Client: The site on this DUF35 domain-containing protein from Haloferacales is largely strands, where threonines and backbone polar groups lie among hydrophobic side chains. How does a binder cover the greasy parts without leaving polar groups buried and unpaired?

The target sequence is: MTDSNDDPSAAPVRSRERDLPADRAFVCDDCGTRWYYDRRRCPDCGRSSADAATVRLETGTVVATTTVETTPPDVRAPNHLALVRFDGVQVTAQAADGDLAPGDTVRFEGSHRLRESRDRRDPRLVAVDDD

The starting 80-residue minibinder is: MIRRADGYEVEIRKDPGSDLYTITIRHGDDEIVARVSLVFLRALRAQVRAFLEENPEEDEALLELLREAVREFLREVDAQ

The predicted pose of the binder on its target:
């Protein structure tokens, strides 16, 4: 009943444990369509994603930002997030600081934990200066 | 707009005199508060799991509650 809605188009992956690092996306071997969140099939052609290649997300453009000012105790506060358009995918990810603005060119850098209680580390978004 | 389920409360409202929206998630004495643009809010419907990952409540009930709250709120916005 609930998963017949197609907003995430079958987003079966738990939010805390995306399988890939934040700076990589899947690419369909058949049609070249990219997707960011784990899926069982390519959203365009329906080919199984079991053997899908991955690509590094190089630079993207900030679409919007938010600052989460109140967070759980083991999460940084404020928690700076950005919605970024990379080639073929739109991504919500952590920003290194709160200085990003719509239109900025960004890339992923570094290695950071979101939570102290988790082993998962991911890069955060930083501005590509003076572009 | 406020929706509640399983001990969670999700509120989404437009801030007076602003183009921003406030999302408040409450559970007991804890809360998560974010201010978002409409562009971010529209994108959030498809990225609720990613948003919660950054503010980690693992509960599927919250995931569904937030997804439905965003969907319903955007329907109201779009109906104007």
């Amino acid at each position: 009943m609930t998963d017949s809605n197609d907003d995430p188009s079958a987003a079966p992956v738990r939010s805390r444990e995306r399988d890939l690092p934040a700076d990589r996306a899947f690419v369909c071997d058949d049609c070249g369509t990219r997707w960011y969140y784990d899926r069982r099939r390519c959203p365009d052609c329906g080919r199984s994603s079991a053997d899908a290649a991955t690509v590094r997300l190089e630079t993207g453009t900030v679409v919007a930002t938010t600052t989460v000012e109140t967070t759980p105790p083991d999460v940084r506060a404020p928690n700076h997030l950005a919605l970024v358009r990379f080639d073929g995918v739109q991504v919500t990810a952590q920003a290194a600081d709160g200085d990003l603005a719509p239109g900025d060119t960004v890339r992923f850098e570094g290695s950071h934990r979101l939570r102290e209680s988790r082993d998962r580390r991911d890069p955060r978004l930083v501005a590509v200066d003076d572009d | 707009m406020i929706r509640r389920a399983d001990g969670y409360e999700v509120e989404i409202r437009k801030d007076p005199g602003s183009d921003l929206y406030t999302i408040t998630i409450r559970h007991g004495d804890d809360e998560i508060v974010a201010r978002v643009s409409l562009v971010f809010l529209r994108a959030l419907r498809a990225q609720v799991r990613a948003f919660l990952e950054e503010n980690p409540e693992e509960d599927e009930a919250l995931l569904e509650l937030l997804r439905e709250a965003v969907r319903e709120f955007l329907r109201e916005v779009d109906a104007q």

Consultant: It has to match both shape and hydrogen bonding, which we can examine by comparing each design with the best design so far. All structures and outcomes here are computed, and none is confirmed by experiment.

Client: Binder A34, in strand 4, rests against target V68. Does A34N make the association less stable?

Consultant: Yes, the predicted association is less stable, so A34 stays. The variant has no reliable pose from which to read contacts. A larger, polar amide probably sits poorly against a valine.

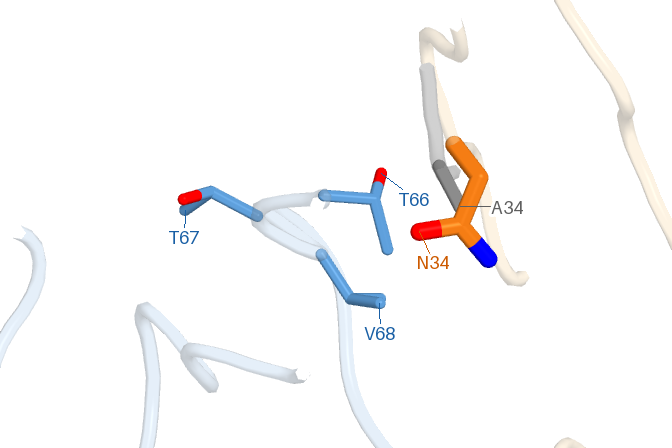
Binder A34N, with the old side chain gray, the new one orange, and target T66, T67 and V68 blue. These views use one predicted model apiece and draw its polar contacts as dashes; only those that persist from model to model count as bonds in the text.

Client: Binder N55, in helix 1, has no consistent contact with the target. Would you expect N55M to help engagement?

Consultant: No, predicted engagement seems unaffected, and N55 stays. The methionine only grazes target P72, R115 and R118, perhaps burying too little surface to matter.

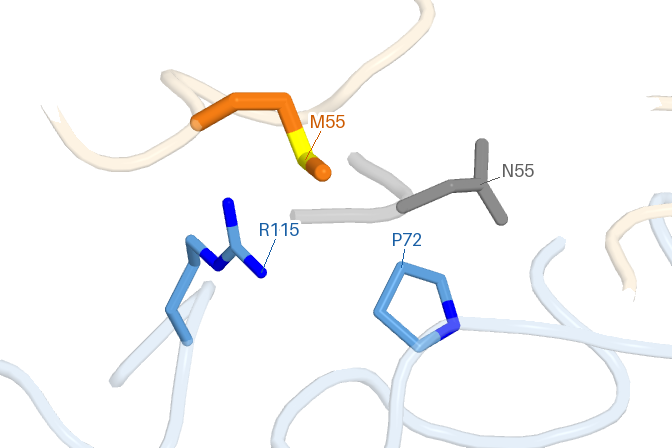
Binder N55M near target P72 and R115, with the old binder laid onto the new pose.

Client: Binder E54, also in helix 1, just brushes target L114. Is E54N bad news for binding?

Consultant: No, it is predicted to be good news, and E54N is carried forward. The asparagine hydrogen-bonds to the backbone of target T92 and lies against A93 and Q94, while its own backbone bonds to target N79. A shorter, neutral amide seems to fit these strands better than a carboxylate. Elsewhere, binder N55 gains a hydrogen bond to target N79, and target Y37 trades its contacts with binder Q47 for hydrogen bonds to binder E53 and the A50 backbone.

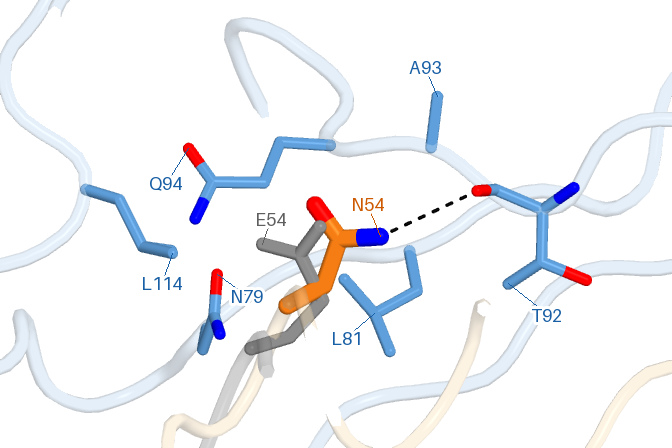
Binder E54N with target N79, L81, T92, A93, Q94 and L114.

Client: Binder E53, in the same helix, now lies against target E17 and Y37, hydrogen-bonding to Y37 and the R18 backbone. Is E53W an improvement over the best design so far?

Consultant: No, it is a predicted step backward and is dropped. The pose shifts, with the tryptophan against target P72, V75 and R115, and binder A50 loses its bond to target Y37. The bulky ring apparently finds a different patch at the cost of a better polar arrangement.

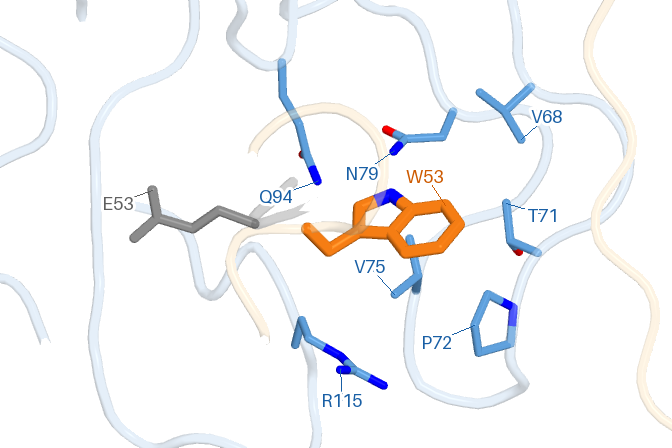
Binder E53W with target residues including P72, V75 and R115.

Client: Binder E58, in a loop, lightly contacts target R16, E17 and R118. Is E58M favourable or unfavourable for binding?

Consultant: Unfavourable, by prediction, so E58 stays. The methionine merely skims target S15. Removing a negative charge near these arginines may sacrifice some electrostatic attraction.

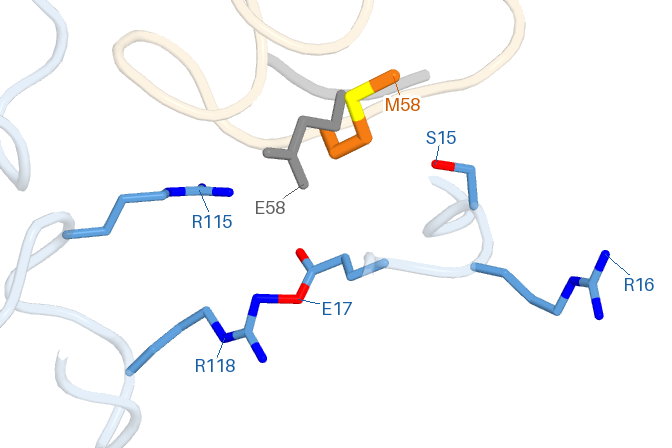
Binder E58M with target S15, R16, E17, R115 and R118.

Client: Binder D59, in that loop, makes no lasting target contact. Quick check on D59L: gain, loss, or wash?

Consultant: A large predicted loss, so D59 stays. The variant cannot be placed with confidence, and the contacts do not explain the result. The aspartate might support the shape of the binder's own loop.

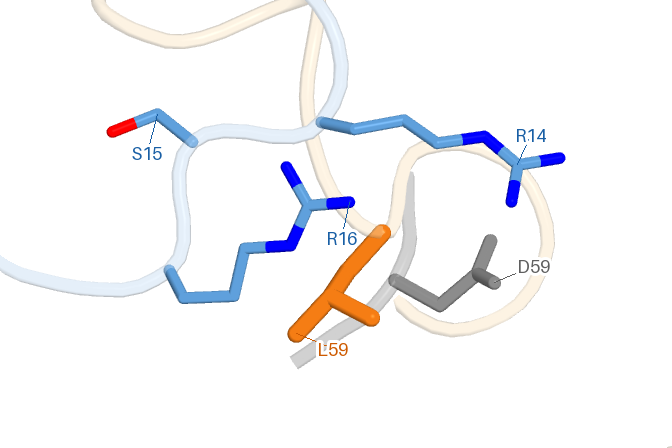
Binder D59L laid onto the earlier design's pose, near target R14, S15 and R16.

Client: Binder V36, in strand 4, sits against target T66. Does V36L make the association less stable?

Consultant: No, the modelled association becomes more stable, and V36L is kept. The leucine still meets target T66, while binder N55 loses contact with target V68. The longer side chain may fill the space better, though no new contact accounts for the gain.

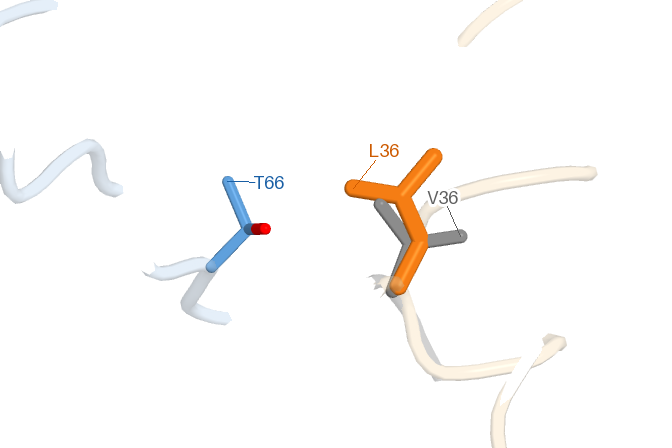
Binder V36L beside target T66.

Client: Binder F40, in helix 1, covers target A64, T65, T66 and L83, and binder E58 now forms a salt bridge with target R118. Would you expect F40N+E58A to help engagement?

Consultant: No, it is expected to hinder engagement severely, and neither substitution is kept. No dependable pose emerges. Losing the aromatic cover and losing the charge pair could both hurt, and this design cannot separate them.

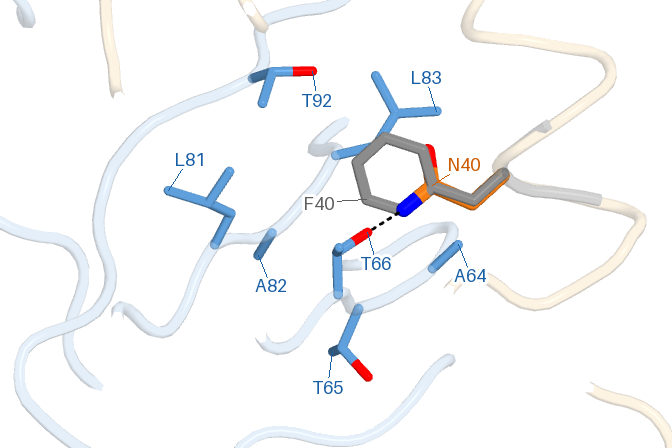
Binder F40N with target residues including A64, T65, T66 and L83.

Client: Binder I32, in strand 4, leans on target P72, while binder loop residue S37 grazes target A64. Is I32S+S37V bad news for binding?

Consultant: Yes, very bad news in the predictions, so both are dropped. Binder S32 hydrogen-bonds to the backbone of target T70, and binder V37 still only grazes target A64. Binder V33 loses its packing and backbone pairing with target T70, although the binder gains some packing around helix 1. Disturbed strand pairing is a plausible cause, but neither substitution can be blamed alone.

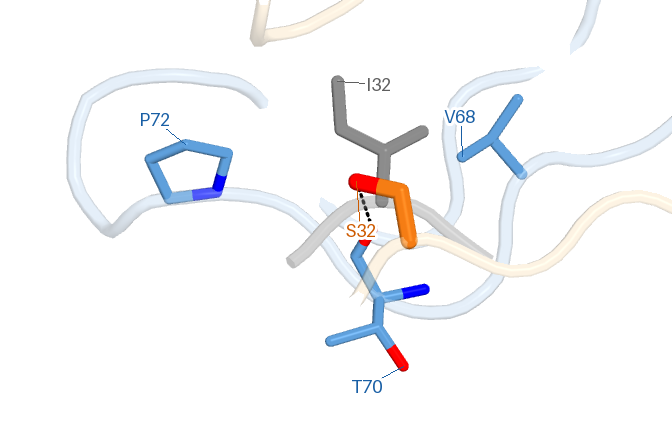
Binder I32S with target V68, T70 and P72.

Client: Binder loop residue P56 nestles against target V75, L114 and R115, and its backbone hydrogen-bonds to R115. Is P56G an improvement over the best design so far?

Consultant: Yes, a predicted improvement, and it is carried forward. The glycine gives up that packing but retains the backbone bond. Binder D30 now meets target P73 and binder N55 meets target V68, although binder E58 comes near the like charge of target E17. A more flexible loop may let neighbouring residues settle better.

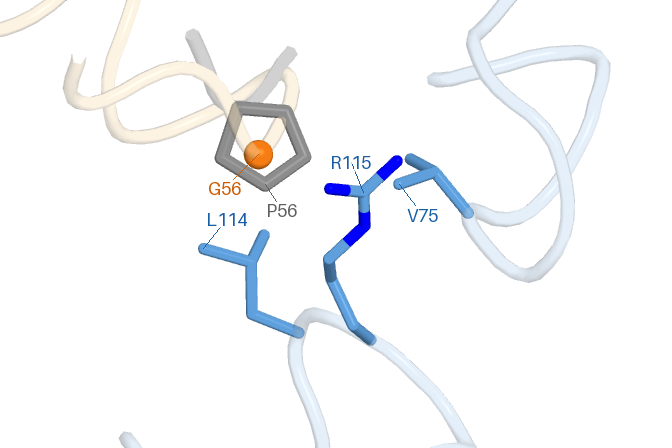
Binder P56G with target V75, L114 and R115.

Client: Binder A46 and V48, both in helix 1, have no persistent target contacts. Is A46G+V48A favourable or unfavourable for binding?

Consultant: Favourable, as computed, and both are kept. Binder G46 forms a backbone-to-backbone hydrogen bond with target D6, while binder A48 still has no regular partner. Binder F40 also reaches target A82. Removing a methyl group may let the target's loop approach, but the credit belongs to the pair.

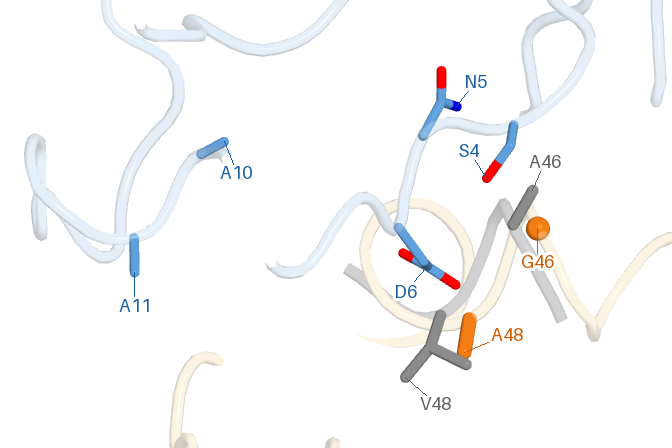
Binder A46G+V48A with target S4, N5, D6, A10 and A11.

Client: Binder F40 now spans target A64, T65, T66, A82, L83 and T92. Quick check on F40Q: gain, loss, or wash?

Consultant: A large computed loss, so F40 stays. The glutamine touches target A64 and T65 and hydrogen-bonds to T66 and the T65 backbone, but no longer reaches A82, L83 or T92. Binder R35 also loses its backbone bond to target T66, and binder A43 leaves target L83. New hydrogen bonds apparently cannot replace the ring's broad hydrophobic coverage, a reading that also fits F40N+E58A.

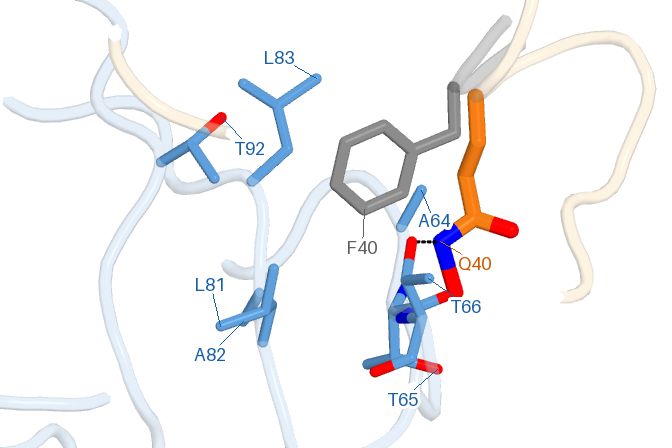
Binder F40Q with target residues including A64, T65, T66, A82, L83 and T92.

Client: Binder E31, in strand 4, lies against target T70. Does E31N make the association less stable?

Consultant: No, predicted stability is about the same, and E31 stays. The asparagine only brushes target T70, T71 and P72, suggesting that the glutamate's packing contributes little.

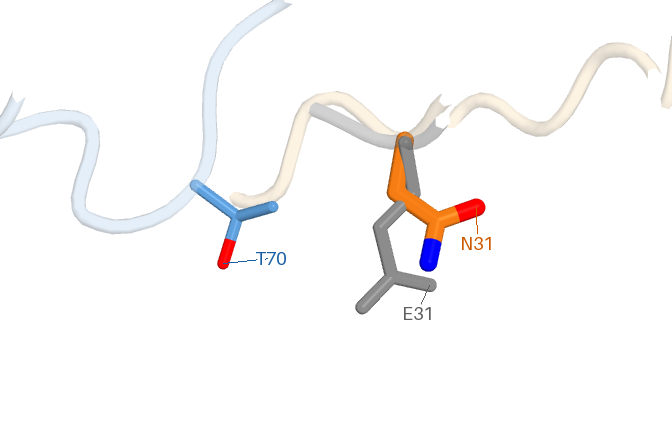
Binder E31N beside target T70.

Client: In helix 1, binder R45 skims target D6. Binder Q47 contacts target L83 and V91, and hydrogen-bonds to the T92 side chain and the Q90 and T92 backbones. Would you expect R45P+Q47R to help engagement?

Consultant: No, it is predicted to hinder engagement greatly, and both are dropped. The proline makes no sustained target contact. The arginine lies against target L83 and Q90 and keeps the bond to the Q90 backbone, but the bonds to T92 disappear. A new salt bridge from binder E53 to target R16 does not compensate. Proline may distort the helix and arginine may fit poorly, but their shares are unresolved.

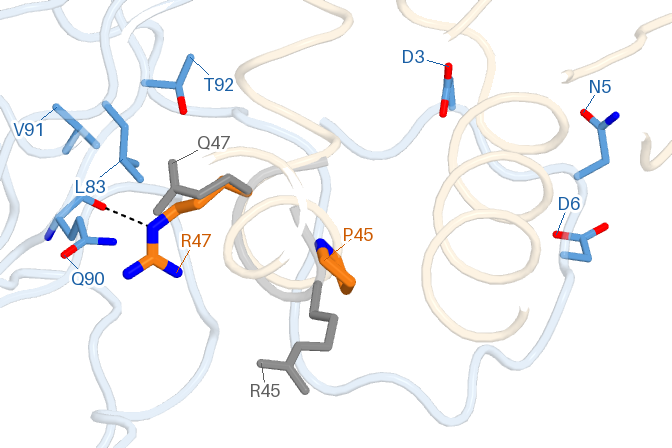
Binder R45P+Q47R with target residues including D6, L83, Q90, V91 and T92.

Client: Binder E31 still rests on target T70. Is E31R bad news for binding?

Consultant: No, the prediction is neither good nor bad, so E31 remains. The arginine lightly touches target T70, T71 and P72. Binder R49 gains contact with target V13, and binder N54 bonds to the backbone of target Q94, without net benefit. Since negative, neutral and positive residues fare alike, charge seems unimportant here.

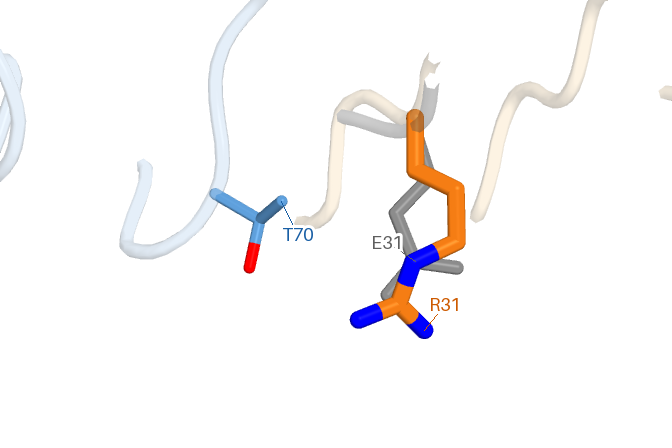
Binder E31R beside target T70.

Client: Binder V33, in strand 4, pairs backbone to backbone with target E69 and T70 and sits against T70, while binder A48 has no regular target contact. Is V33Y+A48R an improvement over the best design so far?

Consultant: No, it is predicted to be on par, and neither is kept. The tyrosine preserves the pairing and leans on target E69 instead, while the arginine finds no lasting partner. Binder E31 adds a backbone bond with target T71. The pairing probably matters more here than the side chain does.

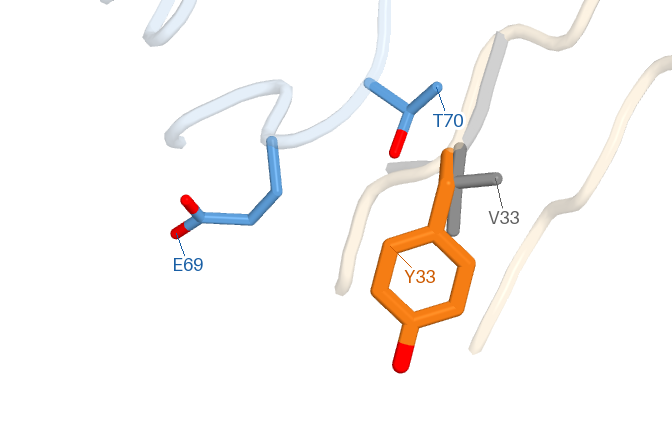
Binder V33Y with target E69 and T70.

Client: Which design is best overall?

Consultant: The one carrying V36L+A46G+V48A+E54N+P56G. Its predicted binding is far better than that of the start, and its interface is modelled with confidence.

Its sequence is: MIRRADGYEVEIRKDPGSDLYTITIRHGDDEIVARLSLVFLRALRGQARAFLENNGEEDEALLELLREAVREFLREVDAQ

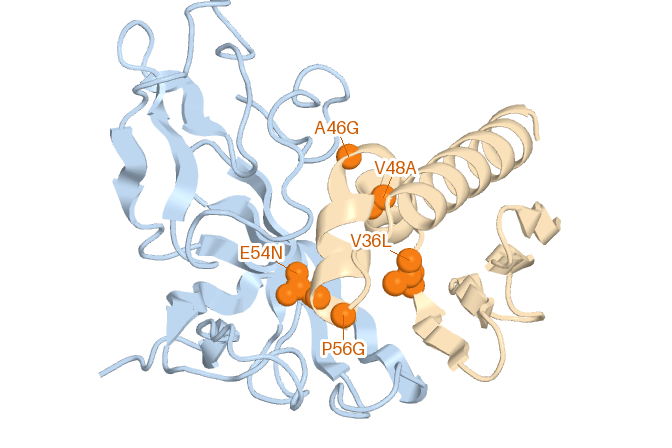
The whole final complex, with the target pale blue, the binder pale orange, and side chains that differ from the start as orange spheres.

Client: What does this target want from a binder?

Consultant: The predictions favour a paired strand alongside a closely fitting helix. In the strand, the backbones of binder residues 33 and 35 bond to target E69, T70 and T66. Nonpolar side chains flank them: binder I32 on target P72, a small A34 on target V68, and L36 on target T66.

In the helix, they favour binder F40's aromatic ring over the patch around target L83, and neutral amides at binder 47 and 54 to bond with the backbone around target T92, though the evidence for Q47 comes from a double substitution. Binder E53 supplies a polar partner for target Y37. Small residues at binder 46 and 48 are favoured together, as is a loop with G56 and acidic E58 and D59.

Binder position 31 appears tolerant, and position 33 may be too if its backbone stays paired. The predictions argue against amides at binder 34 or 40, tryptophan at 53 and hydrophobic replacements for the loop's acids. They also suggest caution with proline in the helix or anything that loosens the strand pairing.